# Shaping an antibody Fv against ImmR

A histidine in a short loop between two helices marks this site on ImmR, a helix-turn-helix transcriptional regulator from Eubacteriales. Around it lie a hydrophobic patch, exposed backbone groups and several charged side chains. No experimental measurements are involved: all structures and binding effects are computational predictions.

Target sequence: MTKLPERLRLLRKERHMTQAETAQAMEMVYITYRRYETGEREPDASTLVRMADFYQVTLDYLVGRSEKRS

Starting Fv: VH: EVQLVESGGGLVKPGGSLRLSCAASGFTVGDYHMHWVRQTPEKRLEWVATIFPGSGYKYFPDSVKGRFTISRDNAKNSLYLQMNSLRAEDTAVYYCARTSREKTPSGWRADVVWGQGTTVTVSS VL: DIVMTQTPLSLSVTPGQPASISCKSSQRLEDGDGETYLNWYLQKPGQSPQLLIYYASSRESGVPDRFSGSGSGTDFTLKISRVEAEDVGVYYCMQSLQLPYTFGGGTKVEIK

Predicted structure:
Amino acid sequence: MTKLPERLRLLRKERHMTQAETAQAMEMVYITYRRYETGEREPDASTLVRMADFYQVTLDYLVGRSEKRS
Amino acid sequence: EVQLVESGGGLVKPGGSLRLSCAASGFTVGDYHMHWVRQTPEKRLEWVATIFPGSGYKYFPDSVKGRFTISRDNAKNSLYLQMNSLRAEDTAVYYCARTSREKTPSGWRADVVWGQGTTVTVSS
Amino acid sequence: DIVMTQTPLSLSVTPGQPASISCKSSQRLEDGDGETYLNWYLQKPGQSPQLLIYYASSRESGVPDRFSGSGSGTDFTLKISRVEAEDVGVYYCMQSLQLPYTFGGGTKVEIK
């Protein structure tokens, strides 16, 4: 069980982004990104790394293994 | 108090280059979405550059992509727009802008701060 | 790019009378959050634009309650219940759903 959907939504809202512009910035199709936020779809490992790099957080934080962002 | 002050506008010939500066006070530029927005003599408004906080993702519309570059200097708390290969249609007042939003008990509140603008004229 | 179409291009209004400005977008301005990413700005003569309305209908702090925004999907309206002399300027709608953010062509409001 991961916290990825909640963590993605939290990080996006903290940065005041829409789902559409977030998908643009991560070079993703909008509907795919939206499904990551709902938990309907899980990213592969390379996509997860790209998300962590974009938000400048650890993979462990993104997936909920840690409460520390760095 | 939050303020944005643009400078560096002027007269330039077609094909020339110009660098605009935006000095920010009351906040840290690296923490916010920062933008350049221009207003043509016909009063049309157009977003021309965006830089995201953190990663520094940059976005440009097709009208300026490849010609304009946005950057920030956190030590000087300043935003820059480098404009190359200028054309007559780039003539405008250029505004620096900060966008944000804030969670309140009643929901989300949007916020936008504009500078006063600096005028760029591209003419022979 | 999302195209924003504003009508009318200008309004000449008797003081104290209502005014209404229409804005239409080329696509819906909602995403999965359920918010509508439509702003209204007023640019008074000689000033930079100022935010009046965000999320289609929410008034910015300090904006008089004679200004109201409404609409959803692709059709939006700004209403001024009683136009005052200080309301003169150019009004713009803008979408902030996706980059690049885009503006309507503007509506000039004058007092006659």
């Amino acid at each position: 069980m991961t916290k990825l959907p909640e963590r993605l939504r939290l990080l996006r809202k903290e940065r005041h982004m829409t789902q559409a512009e977030t998908a643009q910035a991560m070079e993703m199709v909008y509907i795919t990104y939206r499904r990551y936020e709902t938990g309907e779809r899980e990213p592969d490992a390379s996509t997860l790394v790209r998300m962590a790099d974009f938000y400048q957080v650890t993979l462990d934080y993104l997936v909920g293994r840690s409460e520390k962002r760095s | 108090e939050v303020q944005l002050v643009e400078s560096g506008g002027g007269l330039v010939k077609p094909g020339g280059s110009l660098r605009l500066s935006c000095a920010a006070s009351g906040f840290t530029v690296g923490d916010y979405h920062m933008h350049w927005v221009r207003q043509t003599p016909e009063k049309r408004l157009e977003w021309v550059a965006t830089i995201f906080p953190g990663s520094g993702y940059k976005y440009f519309p097709d009208s300026v992509k490849g010609r304009f570059t946005i950057s920030r200097d956190n030590a000087k708390n300043s935003l820059y727009l480098q404009m190359n290969s200028l054309r007559a249609e780039d003539t405008a007042v250029y505004y620096c802008a900060r966008t944000s939003r804030e969670k309140t008990p009643s929901g989300w509140r949007a916020d936008v701060v504009w500078g006063q603008g600096t005028t760029v004229t591209v003419s022979s | 790019d999302i195209v924003m179409t504003q009508t009318p291009l200008s309004l000449s209004v008797t003081p104290g009378q209502p005014a209404s400005i229409s804005c239409k977008s080329s696509q819906r301005l909602e995403d999965g959050d359920g918010e509508t990413y439509l702003n209204w700005y007023l640019q008074k003569p000689g000033q930079s634009p100022q935010l009046l309305i965000y999320y289609a209908s929410s008034r910015e702090s300090g904006v008089p309650d004679r200004f109201s925004g409404s609409g959803s999907g692709t059709d939006f309206t700004l209403k001024i219940s009683r136009v005052e002399a200080e309301d003169v300027g150019v009004y713009y709608c803008m979408q902030s759903l996706q980059l690049p953010y885009t503006f309507g062509g503007g509506t000039k409001v004058e007092i006659k």

Numbering runs sequentially along each chain. Binder residues are labelled VH or VL, and residues without a chain label belong to the target. Each trial modifies the parent, meaning the best design so far.

At the start, VH meets the target's His16 and the patch formed by Met17, Ala25 and Phe54. VL lies along the stretch from Thr18 to Gln24.

## CDR-L1 and CDR-H2

Trial 1 combines VL D31Y and VL D33N, and predicted affinity decreases sharply. In the parent, VL Asp31 hydrogen-bonds to the Gln19 backbone, while VL Asp33 forms a salt bridge with Arg12 but also lies near the acidic Glu37. The variant cannot be placed reliably on the target. Losing the carboxylates is a plausible cause, though neither swap is isolated.

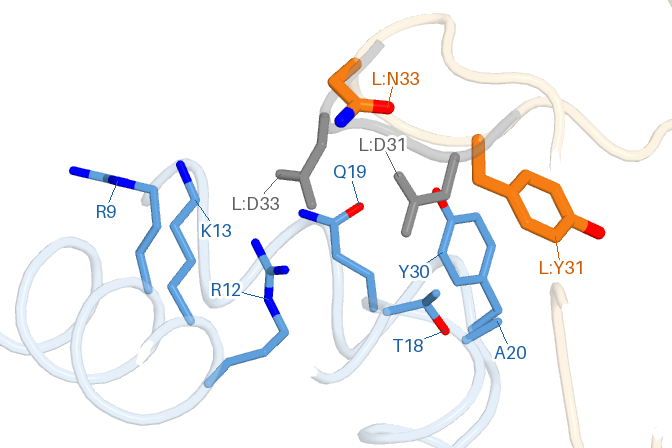
VL D31Y and D33N, with old side chains in gray, new ones in orange and target residues, including Arg12, Gln19 and Tyr30, in blue. In every panel, a dashed line is a polar contact in that particular model; a bond that most other predictions lack is treated as absent in the text.

Trial 2 pairs VH G54K with VH S55N and is expected to enhance affinity. VH Ser55 simply rests against Phe54, whereas the longer asparagine also hydrogen-bonds to that residue's backbone and reaches Gln56. VH Gly54 only grazes Gln56, and the lysine makes similarly faint contact with Arg15 and Gln56. The contacts point toward the asparagine, but the effects cannot be separated. Both swaps carry forward.

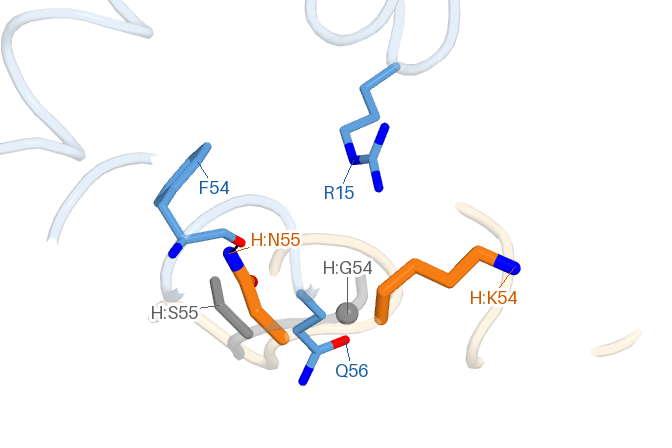
VH G54K and S55N beside target Arg15, Phe54 and Gln56.

Trial 3, VH Y57M with VL G32T, is disfavored by the calculation. The methionine trades the tyrosine's contact with Ala25 for one with Phe54, which VH Phe52 stops touching. The threonine packs and hydrogen-bonds at Gln19, replacing the bonds from the glycine backbone to Gln19 and Tyr30. VL Asp31 and VL Leu97 also lose packing, so disturbance on either side may be responsible. The parent stays.

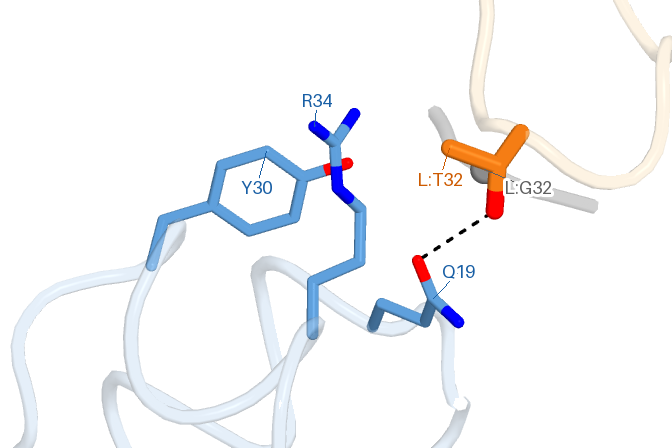
VL G32T near target Gln19, Tyr30 and Arg34.

## The VH loops around His16 and Phe54

Trial 4 introduces VH S100Y, leaving predicted affinity essentially unchanged. The ring lies against His16, which the serine hardly reaches. However, VH Trp108 loses its own contact with His16, and VH Asn55 loses Gln56. One aromatic contact seems to replace another, and the swap is not kept.

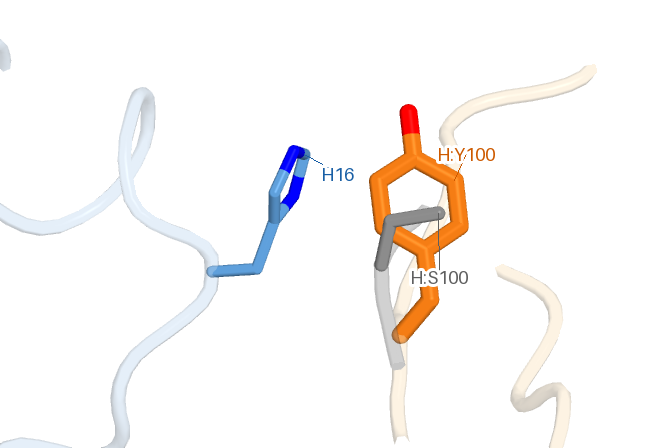
VH S100Y next to target His16.

Trial 5, VH G30I, is computed to be neutral. Neither glycine nor isoleucine makes lasting contact with the target, so the added hydrophobic surface apparently has no partner. The parent keeps its glycine.

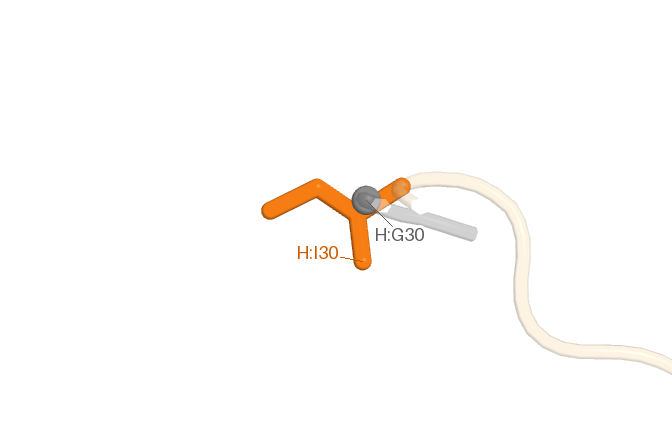
VH G30I, with no target residue close enough to be drawn.

Trial 6 makes VH N55I, and predicted affinity holds steady. Isoleucine still sits against Phe54 and Gln56, but its side chain cannot hydrogen-bond to the Phe54 backbone. Meanwhile, VH Arg101 gains a bond to the His16 backbone and a salt bridge with Glu21. The asparagine's bond may therefore be dispensable, or these gains may offset its loss. Asparagine stays.

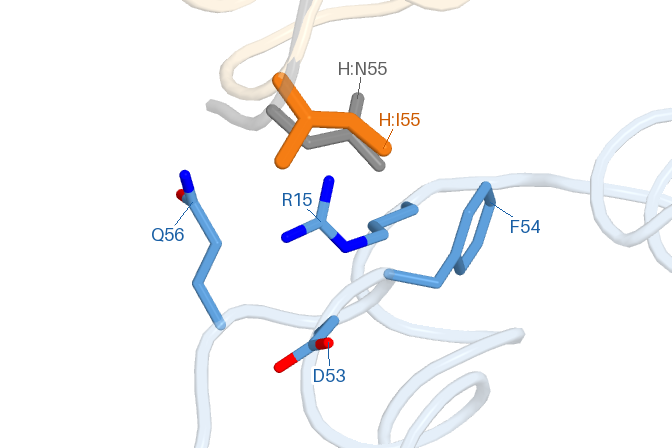
VH N55I among target Arg15, Asp53, Phe54 and Gln56.

## The Glu21 helix and the adjoining loop

Trial 7 joins VH Y57W to VL L99Y and is neither favored nor disfavored by the calculation. Tryptophan contacts Phe54 instead of Ala25. VL Tyr99 reproduces the leucine's packing on Glu21 and its backbone hydrogen bond to Gln24. Large aromatic residues appear tolerated at these positions, at least together, but neither is adopted.

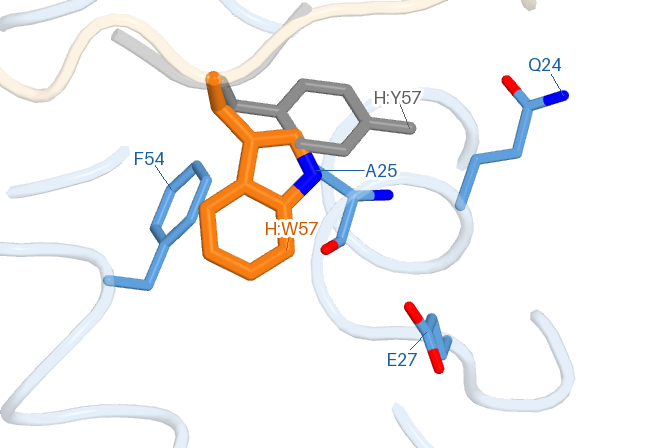
VH Y57W with target Gln24, Ala25, Glu27 and Phe54.

Trial 8, VH S100N, is expected to leave affinity about the same. The serine's faint touch on His16 disappears, and asparagine finds no stable partner. VH Arg101 again gains bonds to the His16 backbone and Glu21, without a net benefit. The parent is retained.

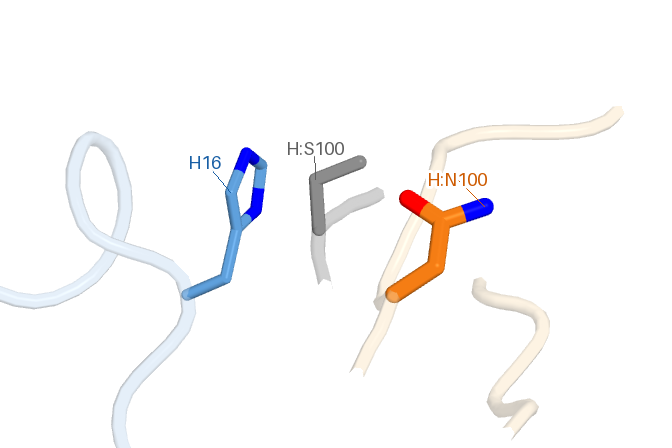
VH S100N near target His16.

Trial 9 introduces VL L99E, which is computed to be strongly unfavorable. The backbone bond to Gln24 survives, but a carboxylate now sits close to Glu21, where leucine packs in the parent. Charge repulsion is the likely cause, consistent with the tolerance of uncharged tyrosine in trial 7. In VH, contacts also shift around the target's Arg15 and His16, with VH Trp108 leaving the histidine. The swap is dropped.

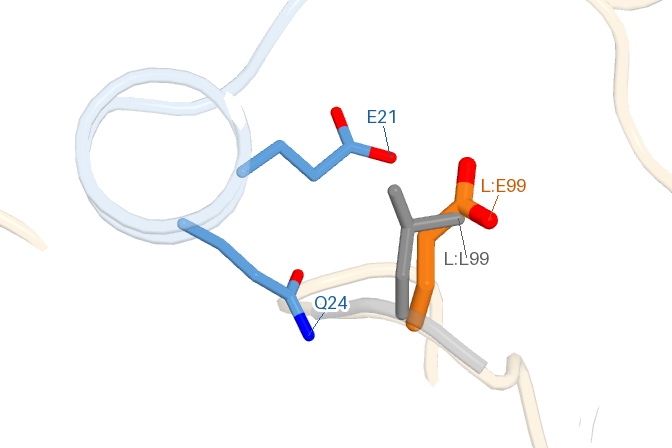
VL L99E beside target Glu21 and Gln24.

Trial 10 combines VL E30L and VL Q98I, and predicted affinity increases. VL Gln98 only brushes Ala20, Glu21 and Gln24, whereas isoleucine settles against Ala20 and Gln24, whose aliphatic carbons plausibly suit a branched hydrophobe. VL position 30 has no persistent target contact with either side chain. Its neighbor VL Asp31 gains packing on Thr18 and a bond to the Ala20 backbone, while VL Leu99 and VL Tyr101 lose packing on Glu21. Either swap could contribute, and both enter the parent.

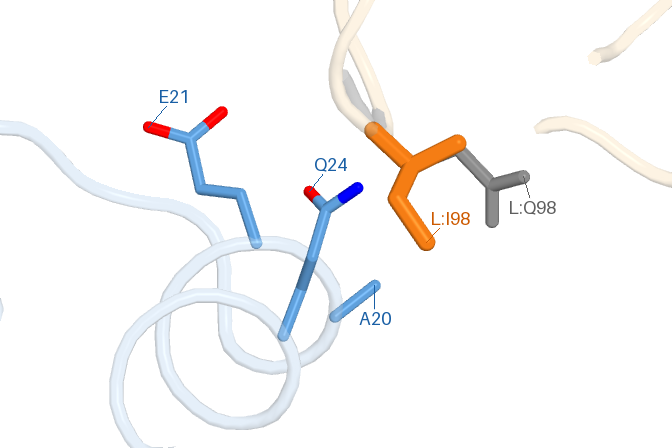
VL Q98I with target Ala20, Glu21 and Gln24.

## CDR-H3 and the surrounding loops

Trial 11 pairs VH R101L with VL D31I and is expected to reduce affinity greatly. In the parent, VH Arg101 leans on His16, and VL Asp31 hydrogen-bonds to Tyr30 and the backbone of Gln19 and Ala20. No dependable binding geometry emerges for the variant, which is discarded. Aspartate is well suited to accepting bonds from exposed amides at the start of a helix, which an isoleucine side chain cannot do. Trial 1 also removes this aspartate, suggesting that it matters, although each trial includes another swap.

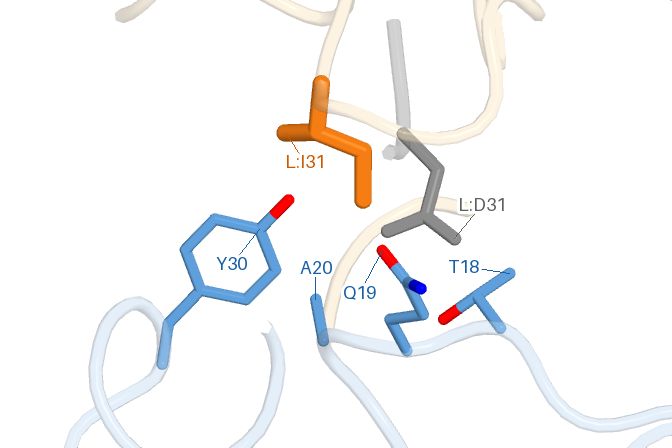
VL D31I beside target Thr18, Gln19, Ala20 and Tyr30.

Trial 12, VH N55M, is computed to be unfavorable. Methionine spreads over Arg15, Met17, Phe54 and Tyr55, giving up the Phe54 backbone bond and the Gln56 contact. Isoleucine loses the same bond without penalty in trial 6, so the departure from Gln56 or the cost of ordering a long, flexible chain is a likelier explanation. The parent keeps asparagine.

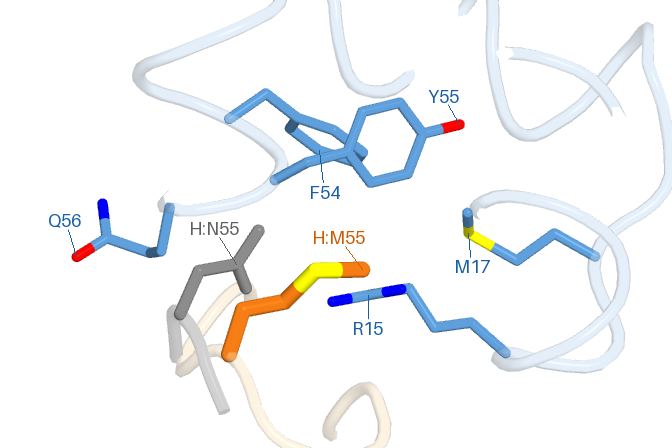
VH N55M among target Arg15, Met17, Phe54, Tyr55 and Gln56.

Trial 13 makes VH N55I together with VH R101I, and predicted affinity decreases. VH Ile55 touches Phe54 and Gln56 without the asparagine's bond. VH Ile101 preserves packing on His16 and bonds to it through its own backbone. VH His33 and VH Trp108 gain packing, but VH Phe52 loses Phe54. The neutral result for VH N55I alone casts suspicion on losing the arginine, though that result comes from an earlier parent. Neither swap is kept.

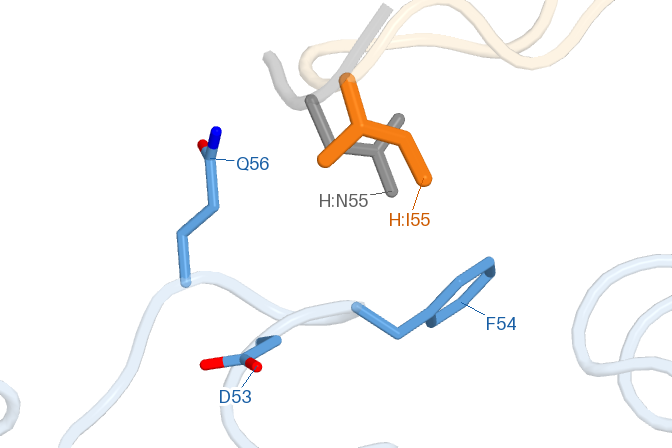
VH N55I near target Asp53, Phe54 and Gln56.

Trial 14 introduces VH A110P, which is favored by the calculation. Neither residue touches the target consistently, so the contacts do not explain the result. Proline restricts backbone motion and might steady CDR-H3, but this is conjecture. The swap carries forward.

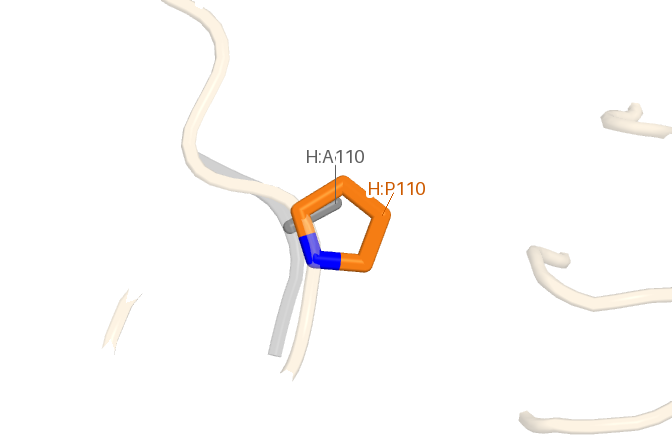
VH A110P, with no target residue within drawing distance.

## The surfaces near Tyr30, Ala25 and Arg15

Trial 15 combines VH Y57R and VL G32Y and is expected to reduce affinity. Arginine retains the Ala25 contact, bonds to its backbone, reaches Phe54 and forms a salt bridge with Glu27. VL Tyr32 keeps the glycine's backbone bond to Tyr30 and adds packing on Tyr30, Ile31 and Arg34. These richer contacts do not account for the outcome. Desolvating a charge or straining a turn that prefers glycine could outweigh them. The parent stands.

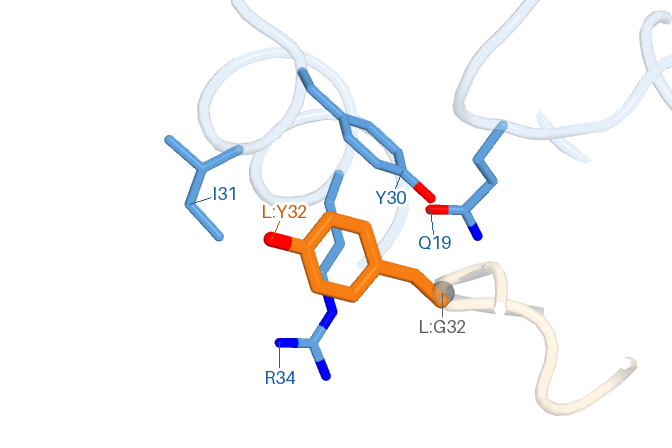
VL G32Y with target Gln19, Tyr30, Ile31 and Arg34.

Trial 16, VH H33F with VH S100E, is strongly disfavored by the calculation. Phenylalanine preserves the histidine's contact with Met17 but has no ring nitrogen to bond to the Arg15 backbone. Glutamate packs against His16 and hydrogen-bonds to it, where serine makes only slight contact. The lost bond may be costly, as may partly burying a charge at a position that tolerates uncharged replacements. The causes cannot be separated, and both swaps are dropped.

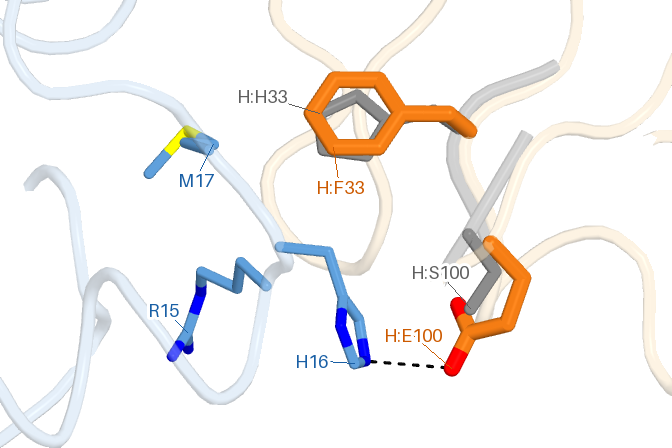
VH H33F and S100E beside target Arg15, His16 and Met17.

## The whole interface

The best design comes from trial 14 and carries VH G54K, S55N and A110P, together with VL E30L and Q98I. Its predicted affinity is far higher than that of the starting Fv, and its interface is modelled with confidence.

Final Fv: VH: EVQLVESGGGLVKPGGSLRLSCAASGFTVGDYHMHWVRQTPEKRLEWVATIFPKNGYKYFPDSVKGRFTISRDNAKNSLYLQMNSLRAEDTAVYYCARTSREKTPSGWRPDVVWGQGTTVTVSS VL: DIVMTQTPLSLSVTPGQPASISCKSSQRLLDGDGETYLNWYLQKPGQSPQLLIYYASSRESGVPDRFSGSGSGTDFTLKISRVEAEDVGVYYCMQSLILPYTFGGGTKVEIK

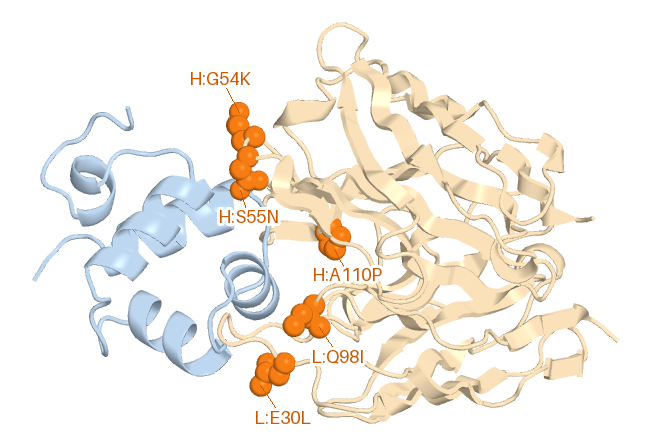
The final complex, with the target in pale blue, the binder in pale orange and side chains that differ from the start as orange spheres.

The predictions favor a binder that meets the target's exposed backbone with compact polar side chains: VH His33 at Arg15, and VL Asp31 at Gln19 and Ala20. At VH position 55, asparagine bonds to the Phe54 backbone, although isoleucine fares about as well.

Around these bonds, the favored design places VH Phe52 and VH Tyr57 on the hydrophobic patch, VH Arg101 and VH Trp108 against His16, and VL Tyr37 on Thr18. Along the helix from Ala20 to Gln24, it presents the hydrophobic VL Leu97, VL Ile98 and VL Leu99, with VL Tyr101 bonding to Glu21. Away from the contacts, proline is favored at VH position 110.

The predictions most clearly disfavor glutamate at VL position 99, beside Glu21, and they also disfavor methionine at VH position 55. Paired swaps give less direct support for preserving VL Asp31, VL Gly32, VL Asp33, VH His33 and VH Arg101. On this surface, larger side chains and extra contacts do not reliably raise predicted affinity.